# Mutating a nanobody against a Chloroflexota Hsp90 ATPase activator homologue

The target was the Activator of Hsp90 ATPase homologue 1/2-like C-terminal domain-containing protein from Chloroflexota.

Target sequence: MEAEFPFISPLITFRYWTQPALLQQWWPEQAEIQPRTGGSYHLSWPQMGWHLRGQYLIFEPPTRLAFSWRWDHDPAEEATREVRLTFEPLASLGTRLLLTHGSYQDTPPDQQIRLEHHLAGWNHFLSRLEDVLHSP

Starting nanobody, numbered sequentially along the chain: QVKLEESGGGLVQAGGSLRLSCAASGRSFSTLHFGWFRQTPGKERELVAAIWGSGGYTHYADSVKGRFTISRDNAKSTVYLQMNSLKPEDTAVYYCAAFGQMGFILYWGPGTQVTVSS

Structure prediction before any mutation:
């Protein structure tokens, strides 16, 4: 999937994914990040009891970010997934964000997770990110 | 698309019990997570209990631990909240909610009133 952030540089956009205080403005309630390849991250919603954890597979500011993806409540058999991001500069000095989340099996349950949960979730939260980035 | 409908609310004396039900209709019940929230006038909705996926992992607010039990019946596409040892401070509108795998709420029920008299 893609999103565009006019007039917001790749470096600024990258920081909103990787600096806890900035990330907390649009996605998790709490974030703990070791900002390097092989570093761990922990996103949490303490009031809800939600915990998302992973490691950075690629940490290359301002252009590429990739991280593994696992919820604490996922059963042991849950497929391991990854998120991959590319931050491309636009002529407007803005950013085109390319996001892939996967992999998914070609089964009805997994396709429901992909479309109704993860795609819907990214549309929701990337809209919030756009609002935050363009707020004075 | 999933529709949620709560039932089982009402008036009860302190120390009593109620069982709330949340019937889910529509798509795959088994891939969704569910929770019960409550709201009093002038306050934000607060989580009471949550039940995660097919594994049955549960989470409770501190204020209800040991008194409330969340459960799910996948065959009936229904989520339950057993509320025991009720207190006047448990008085609220109780909402069933369904969560996606992204950690945000997808669907809300319309709510059911629970009133606990002293």
């Amino acid at each position: 999937m893609e999103a565009e952030f006019p007039f917001i540089s790749p470096l600024i956009t990258f920081r909103y994914w990787t600096q806890p205080a900035l990330l907390q403005q649009w996605w998790p309630e709490q974030a703990e990040i070791q900002p390097r390849t092989g570093g761990s991250y922990h996103l949490s919603w303490p009031q809800m009891g939600w915990h998302l954890r992973g490691q950075y597979l690629i940490f290359e500011p301002p252009t590429r970010l990739a991280f593994s993806w696992r919820w604490d409540h996922d059963p042991a058999e849950e497929a391991t997934r990854e998120v991959r991001l590319t931050f491309e500069p636009l002529a407007s000095l803005g950013t085109r964000l390319l996001l892939t989340h996967g992999s998914y099996q070609d089964t009805p349950p997994d396709q429901q997770i992909r479309l109704e949960h993860h795609l819907a979730g990214w549309n929701h939260f990337l809209s919030r990110l756009e609002d935050v980035l363009h707020s004075p | 698309q999933v529709k949620l409908e709560e039932s089982g609310g009402g008036l009860v004396q302190a120390g009593g019990s109620l069982r709330l039900s949340c019937a889910a209709s529509g798509r795959s019940f088994s891939t969704l997570h569910f929770g019960w929230f409550r709201q009093t006038p002038g306050k934000e909705r607060e989580l009471v209990a949550a039940i995660w996926g097919s594994g049955g992992y549960t989470h409770y607010a501190d204020s209800v631990k040991g008194r409330f039990t969340i459960s799910r019946d996948n065959a009936k596409s229904t989520v339950y909240l057993q509320m025991n040892s009720l207190k006047p401070e448990d008085t609220a509108v109780y909402y069933c909610a369904a969560f996606g795998q992204m950690g945000f709420i997808l669907y809300w029920g319309p709510g059911t009133q629970v009133t606990v008299s002293s």

All structures and binding effects described here were computed, and experiments would be needed to confirm them.

## Candidate 1: L32Q

L32, in the binder's CDR1, only grazed target H117. Mutating it to glutamine left predicted affinity essentially unchanged, so the starting design remained the template. Q32 lay loosely beside target E116 and H117, apparently too little engaged for its amide to matter, and binder Q101 lost its backbone hydrogen bond to target W71.

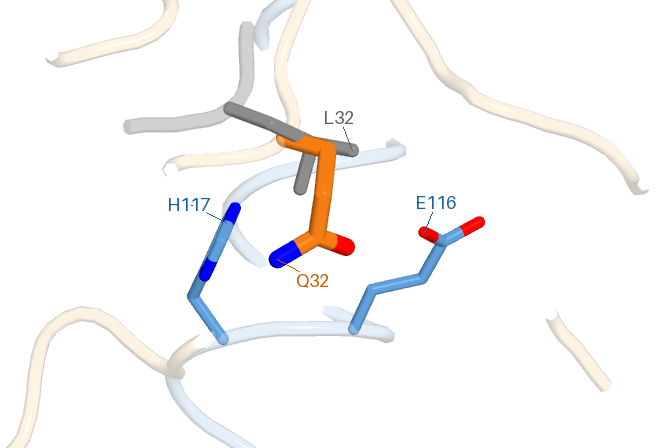
L32Q beside target E116 and H117, with the old side chain gray, the new one orange and target residues blue. Each close-up shows one of several predicted models, with close polar atoms joined by dashes; the discussion ignores those that don't recur across predictions.

## Candidate 2: H59W and F99A

H59 in CDR2 rested on target M48 and G49, and F99 in CDR3 on M48 and W50. The calculation strongly disfavored the pair, and it was dropped. No reliable pose emerged; crowding by tryptophan or loss of the phenylalanine ring could each have disturbed packing around target M48.

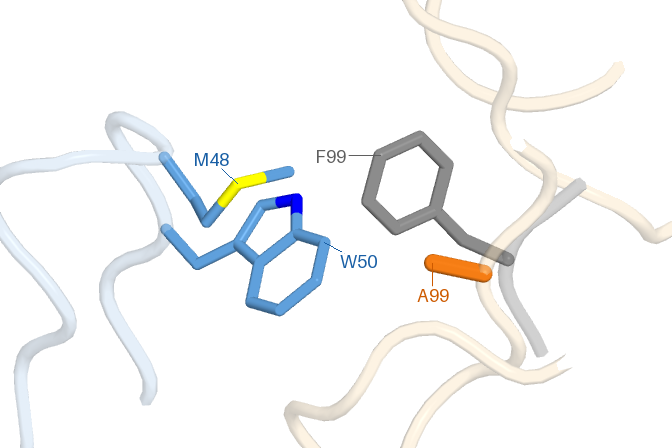
F99A with target M48 and W50.

## Candidate 3: R27L and T31N

Both CDR1 residues were peripheral, R27 brushing target Q112 and T31 brushing P109, Q112 and H117. This candidate was predicted to bind more weakly and was set aside. Its placement on the target was uncertain, and such light original contacts did not explain the loss.

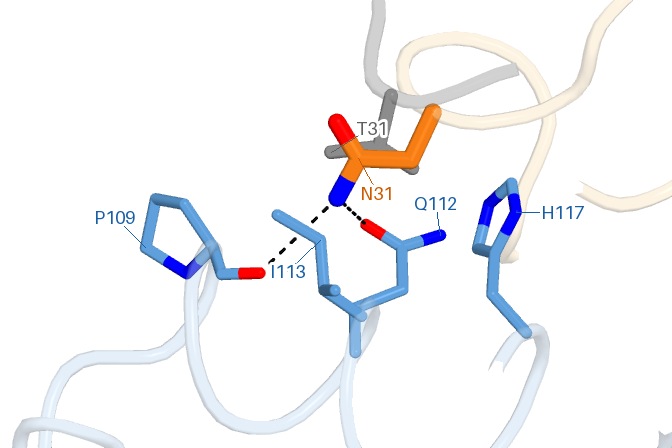
T31N with target P109, Q112, I113 and H117.

## Candidate 4: M102N

M102 reached from CDR3 into a largely aromatic pocket formed by target W27, W69, H118, G121, W122 and F125. Predicted affinity decreased with asparagine, so methionine stayed. The complex could not be modelled confidently, but a short, polar amide was probably a poor substitute for a flexible, nonpolar chain among those rings.

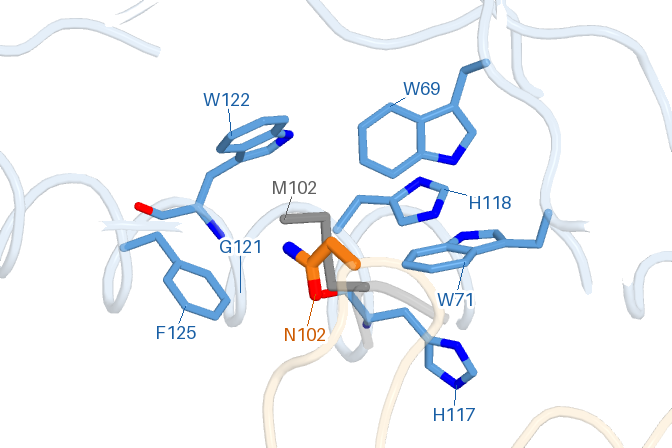
M102N among target W69, H118, W122 and F125.

## Candidate 5: G103N and F104T

In CDR3, G103 skimmed target W45, W50 and W71, while F104 covered the helical residues A120, G121, H124 and F125. The calculation had no clear preference, and the template stood. N103 packed against target W50, whereas T104 kept only H124. Added contact at one position may have offset the loss at the other.

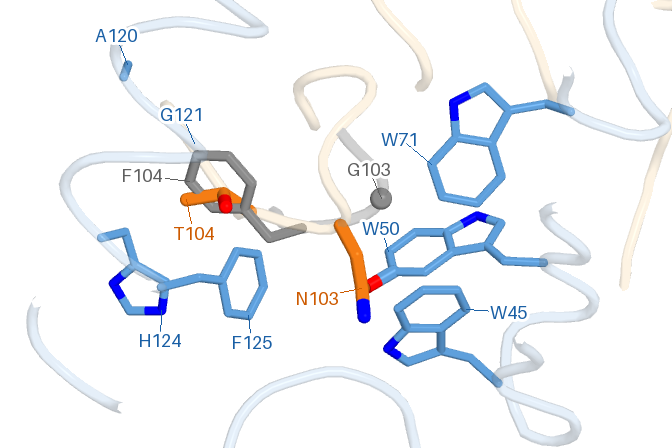
G103N and F104T near target W45, W50, W71, H124 and F125.

## Candidate 6: M102V and F104S

M102 filled the target's aromatic pocket, and F104 lay along the adjoining helix. Shortening both was predicted to impair binding severely, and neither mutation was kept. There was no dependable pose to inspect, though removing so much nonpolar surface from CDR3 was a plausible cause.

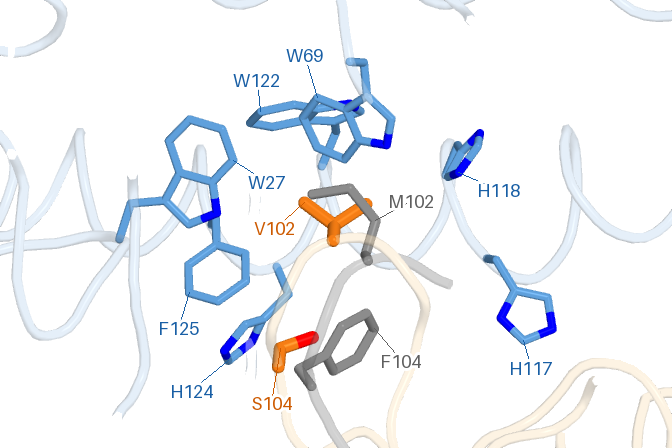
M102V and F104S with target W27, W69, W122, H124 and F125.

## Candidate 7: L32Y and W52F

L32 made only glancing contact with target H117, while W52 in CDR2 leaned on target W50 and H73. The pair was predicted to improve binding and became the template. Y32 packed against H117 and hydrogen-bonded to target E116, and F52 preserved both of the tryptophan's partners. The tyrosine's better reach to the helix looked the likelier explanation, although the mutations were not tested separately.

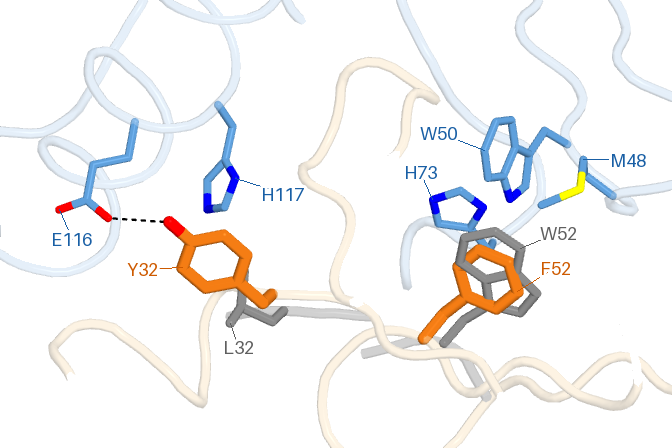
L32Y and W52F with target W50, H73, E116 and H117.

## Candidate 8: Y32K and Y57F

Y32 engaged target E116 and H117, and Y57 in CDR2 lay against target H73. The calculation disfavored these mutations, so both tyrosines stayed. K32 formed a salt bridge with E116 but gave up H117, while F57 still touched H73. The charge pair may not have repaid the lost ring packing, though the missing Y57 hydroxyl could also have mattered.

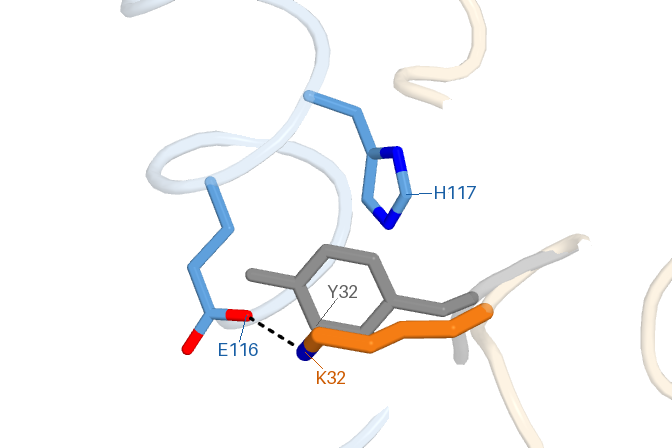
Y32K beside target E116 and H117.

## Candidate 9: S28G

S28 in CDR1 touched target Q112 and hydrogen-bonded to it. With glycine, predicted affinity hardly moved, and the template was retained. G28 made little contact, but the backbone of binder R27 picked up a hydrogen bond to Q112, perhaps compensating.

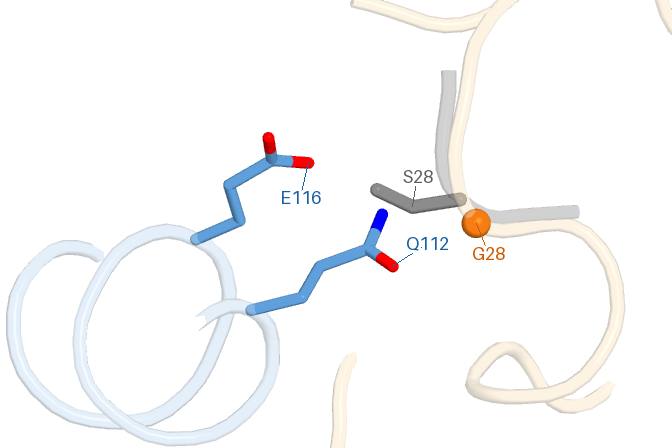
S28G near target Q112 and E116.

## Candidate 10: Y32H and F104L

Y32 bridged target E116 and H117, and F104 spanned target A120, G121, H124 and F125. This candidate was predicted to bind about as well as the template and did not replace it. H32 kept the H117 packing without the E116 hydrogen bond, hinting that a ring mattered more than that bond. L104 retained H124 and F125, and new contacts between binder M102 and target W27 may have offset the losses.

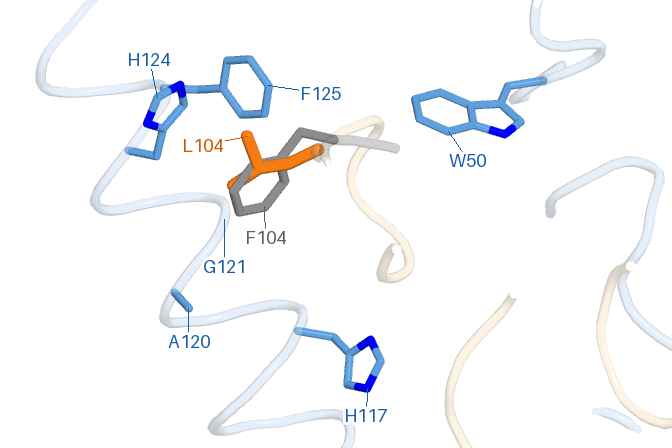
F104L with target A120, G121, H124 and F125.

## Candidate 11: Q101S

Q101 in CDR3 touched target I113 and hydrogen-bonded through its backbone to target W71. Predicted affinity increased with serine, which was carried forward. S101 kept the backbone bond, packed against W71 and added a hydrogen bond to target H73, while the binder's M102 backbone bonded to target W27. The smaller residue probably let the loop settle more closely.

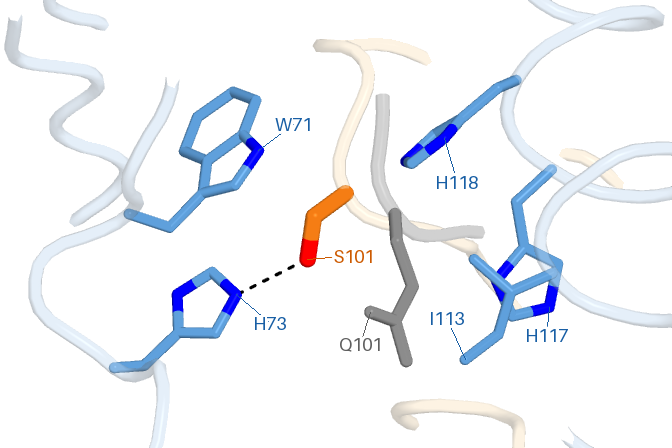
Q101S among target W71, H73, I113 and H117.

## Candidate 12: Y32T and M102I

Y32 held target E116 and H117, and M102 nestled against target W69, H118, G121 and W122. The double mutant was predicted to bind far more weakly and was discarded. T32 scarcely reached H117. I102 stayed in the pocket but traded H118 for F125, and binder H59 lost its hold on target Q47 and M48. Both the missing ring and the different shape of branched isoleucine could have contributed.

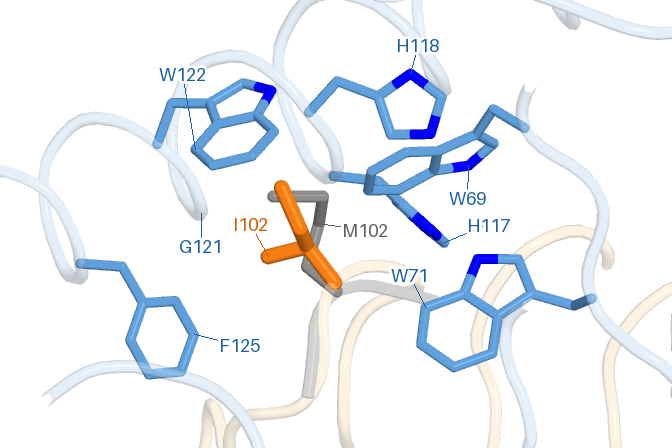
M102I among target W69, H118, W122 and F125.

## Candidate 13: T31P and I105F

T31 sat against target P109, and I105 in CDR3 against target W50. Predicted affinity decreased sharply, leaving the template in place. P31 shifted to target Q112 and H117, and F105 added target M48. Despite further gains elsewhere, binder Y32 came off H117 and binder S101 lost its bond to target H73. Proline may have distorted CDR1, but the contacts alone did not account for so large a drop.

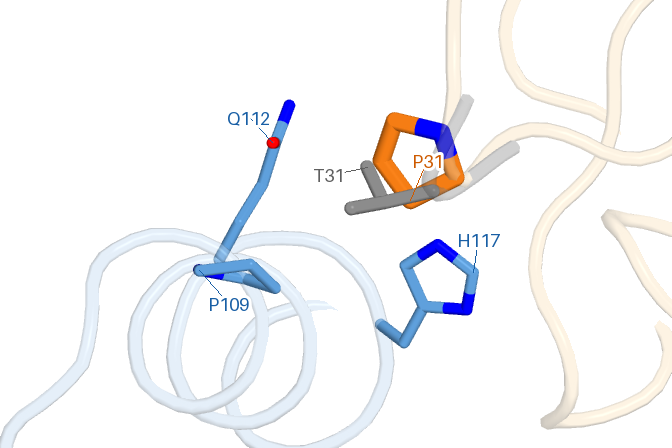
T31P with target P109, Q112 and H117.

## Candidate 14: S28G and G103P

In this template, S28 only brushed target Q112, and G103 lay loosely by target W45, W50, W71 and F125. The calculation strongly favored the pair, and both mutations entered the template. G28 remained marginal, whereas P103 packed against all of those tryptophans, and binder H33 gained contacts with target W50 and H73. Since S28G alone had been neutral in an earlier template, proline probably supplied the gain, filling an aromatic hollow and perhaps stiffening CDR3.

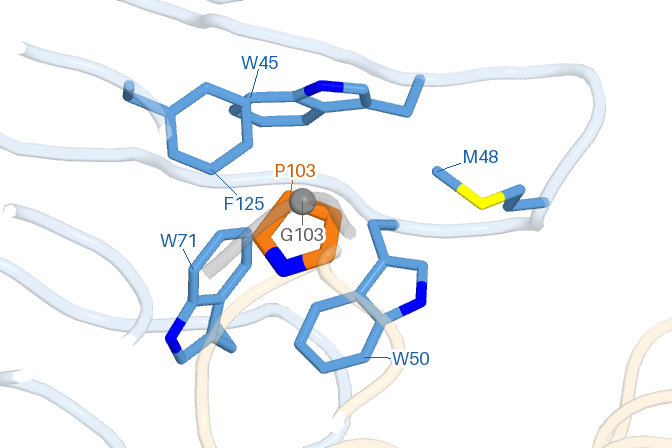
G103P among target W45, W50, W71 and F125.

## Candidate 15: L106W and Y107W

At the end of CDR3, L106 lay on target E116 and H117, and Y107 touched and hydrogen-bonded to E116. The tryptophans were predicted to impair binding and were not adopted. W106 added target A120, but W107 found no stable contact, and binder Y32 no longer packed against E116. Losing the Y107 hydroxyl, a good partner for a carboxylate, may have outweighed the added surface.

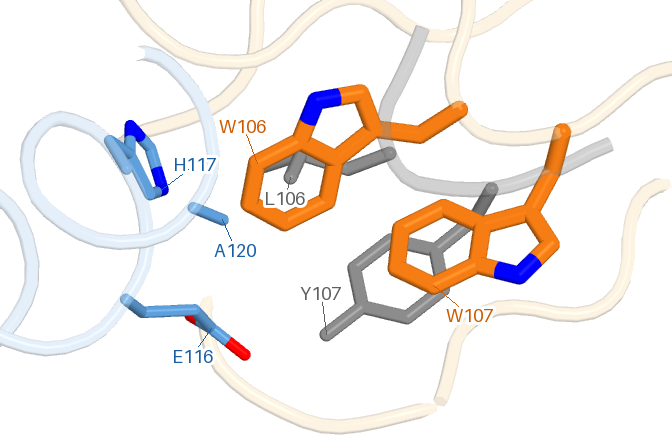
L106W and Y107W beside target E116, H117 and A120.

## Candidate 16: F52V

F52 spanned target W50 and H73. Valine was disfavored by the calculation, so phenylalanine remained. V52 reached only H73, and the binder's H33 and H59 lost hydrogen bonds to target H73 and the P46 backbone, respectively. An aromatic ring seemed necessary here to reach W50 and support the neighboring contacts.

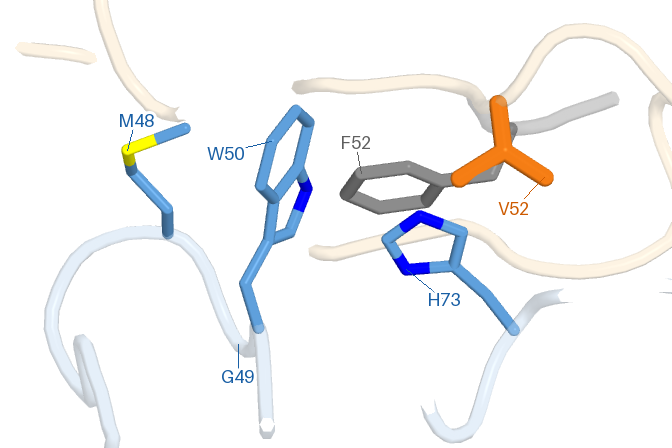
F52V with target M48, G49, W50 and H73.

## Candidate 17: R27Q and F104Y

R27 lay at the fringe near target Q112, and F104 on target A120, G121, H124 and F125. Predicted binding was much the same, and the template was kept. Both new residues reproduced the old contacts, suggesting that neither the arginine's charge nor the added hydroxyl mattered much.

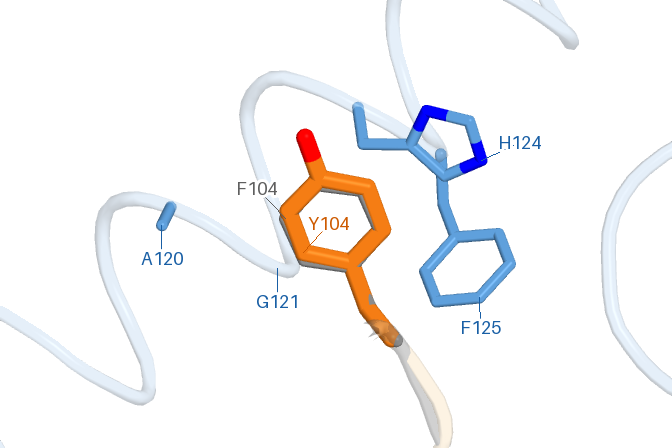
F104Y against target A120, G121, H124 and F125.

## The final design

Candidate 14 was the best overall. It carried S28G, L32Y, W52F, Q101S and G103P, and was predicted to bind far more tightly than the starting nanobody.

Final sequence: QVKLEESGGGLVQAGGSLRLSCAASGRGFSTYHFGWFRQTPGKERELVAAIFGSGGYTHYADSVKGRFTISRDNAKSTVYLQMNSLKPEDTAVYYCAAFGSMPFILYWGPGTQVTVSS

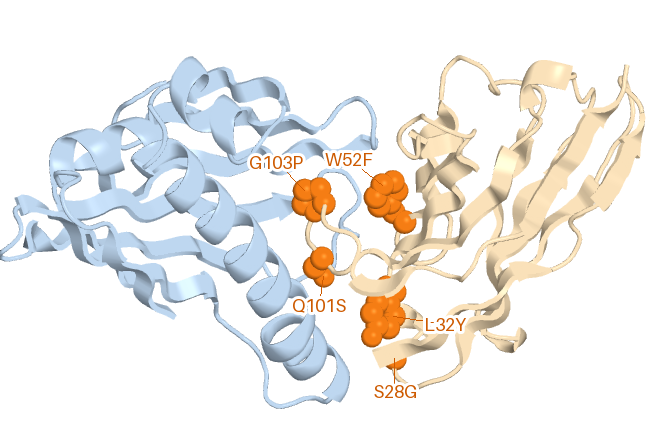
The final complex, with the target pale blue, the binder pale orange and side chains differing from the start as orange spheres.

## What the target wanted from a binder

The predictions favored a CDR3 fitted closely to the target's aromatic surface: a small polar serine at 101, methionine at 102 in the pocket by target W69 and W122, and proline at 103 against target W45, W50 and W71. Binder position 104 was more forgiving, accepting tyrosine, leucine or threonine in paired mutations.

Around that core, the favored designs placed rings at binder position 32, against target H117, and at 52, across target W50 and H73. They also kept binder H59 and F99 beside target M48, and binder L106 and Y107 on target E116.

The calculation argued against asparagine at 102 and valine at 52. Less directly, because they came in pairs, it disfavored valine or isoleucine at 102, lysine or threonine at 32, proline at 31, alanine at 99, and tryptophan at 59, 106 or 107. Overall, predicted affinity seemed to depend more on a close fit than on added bulk or charge.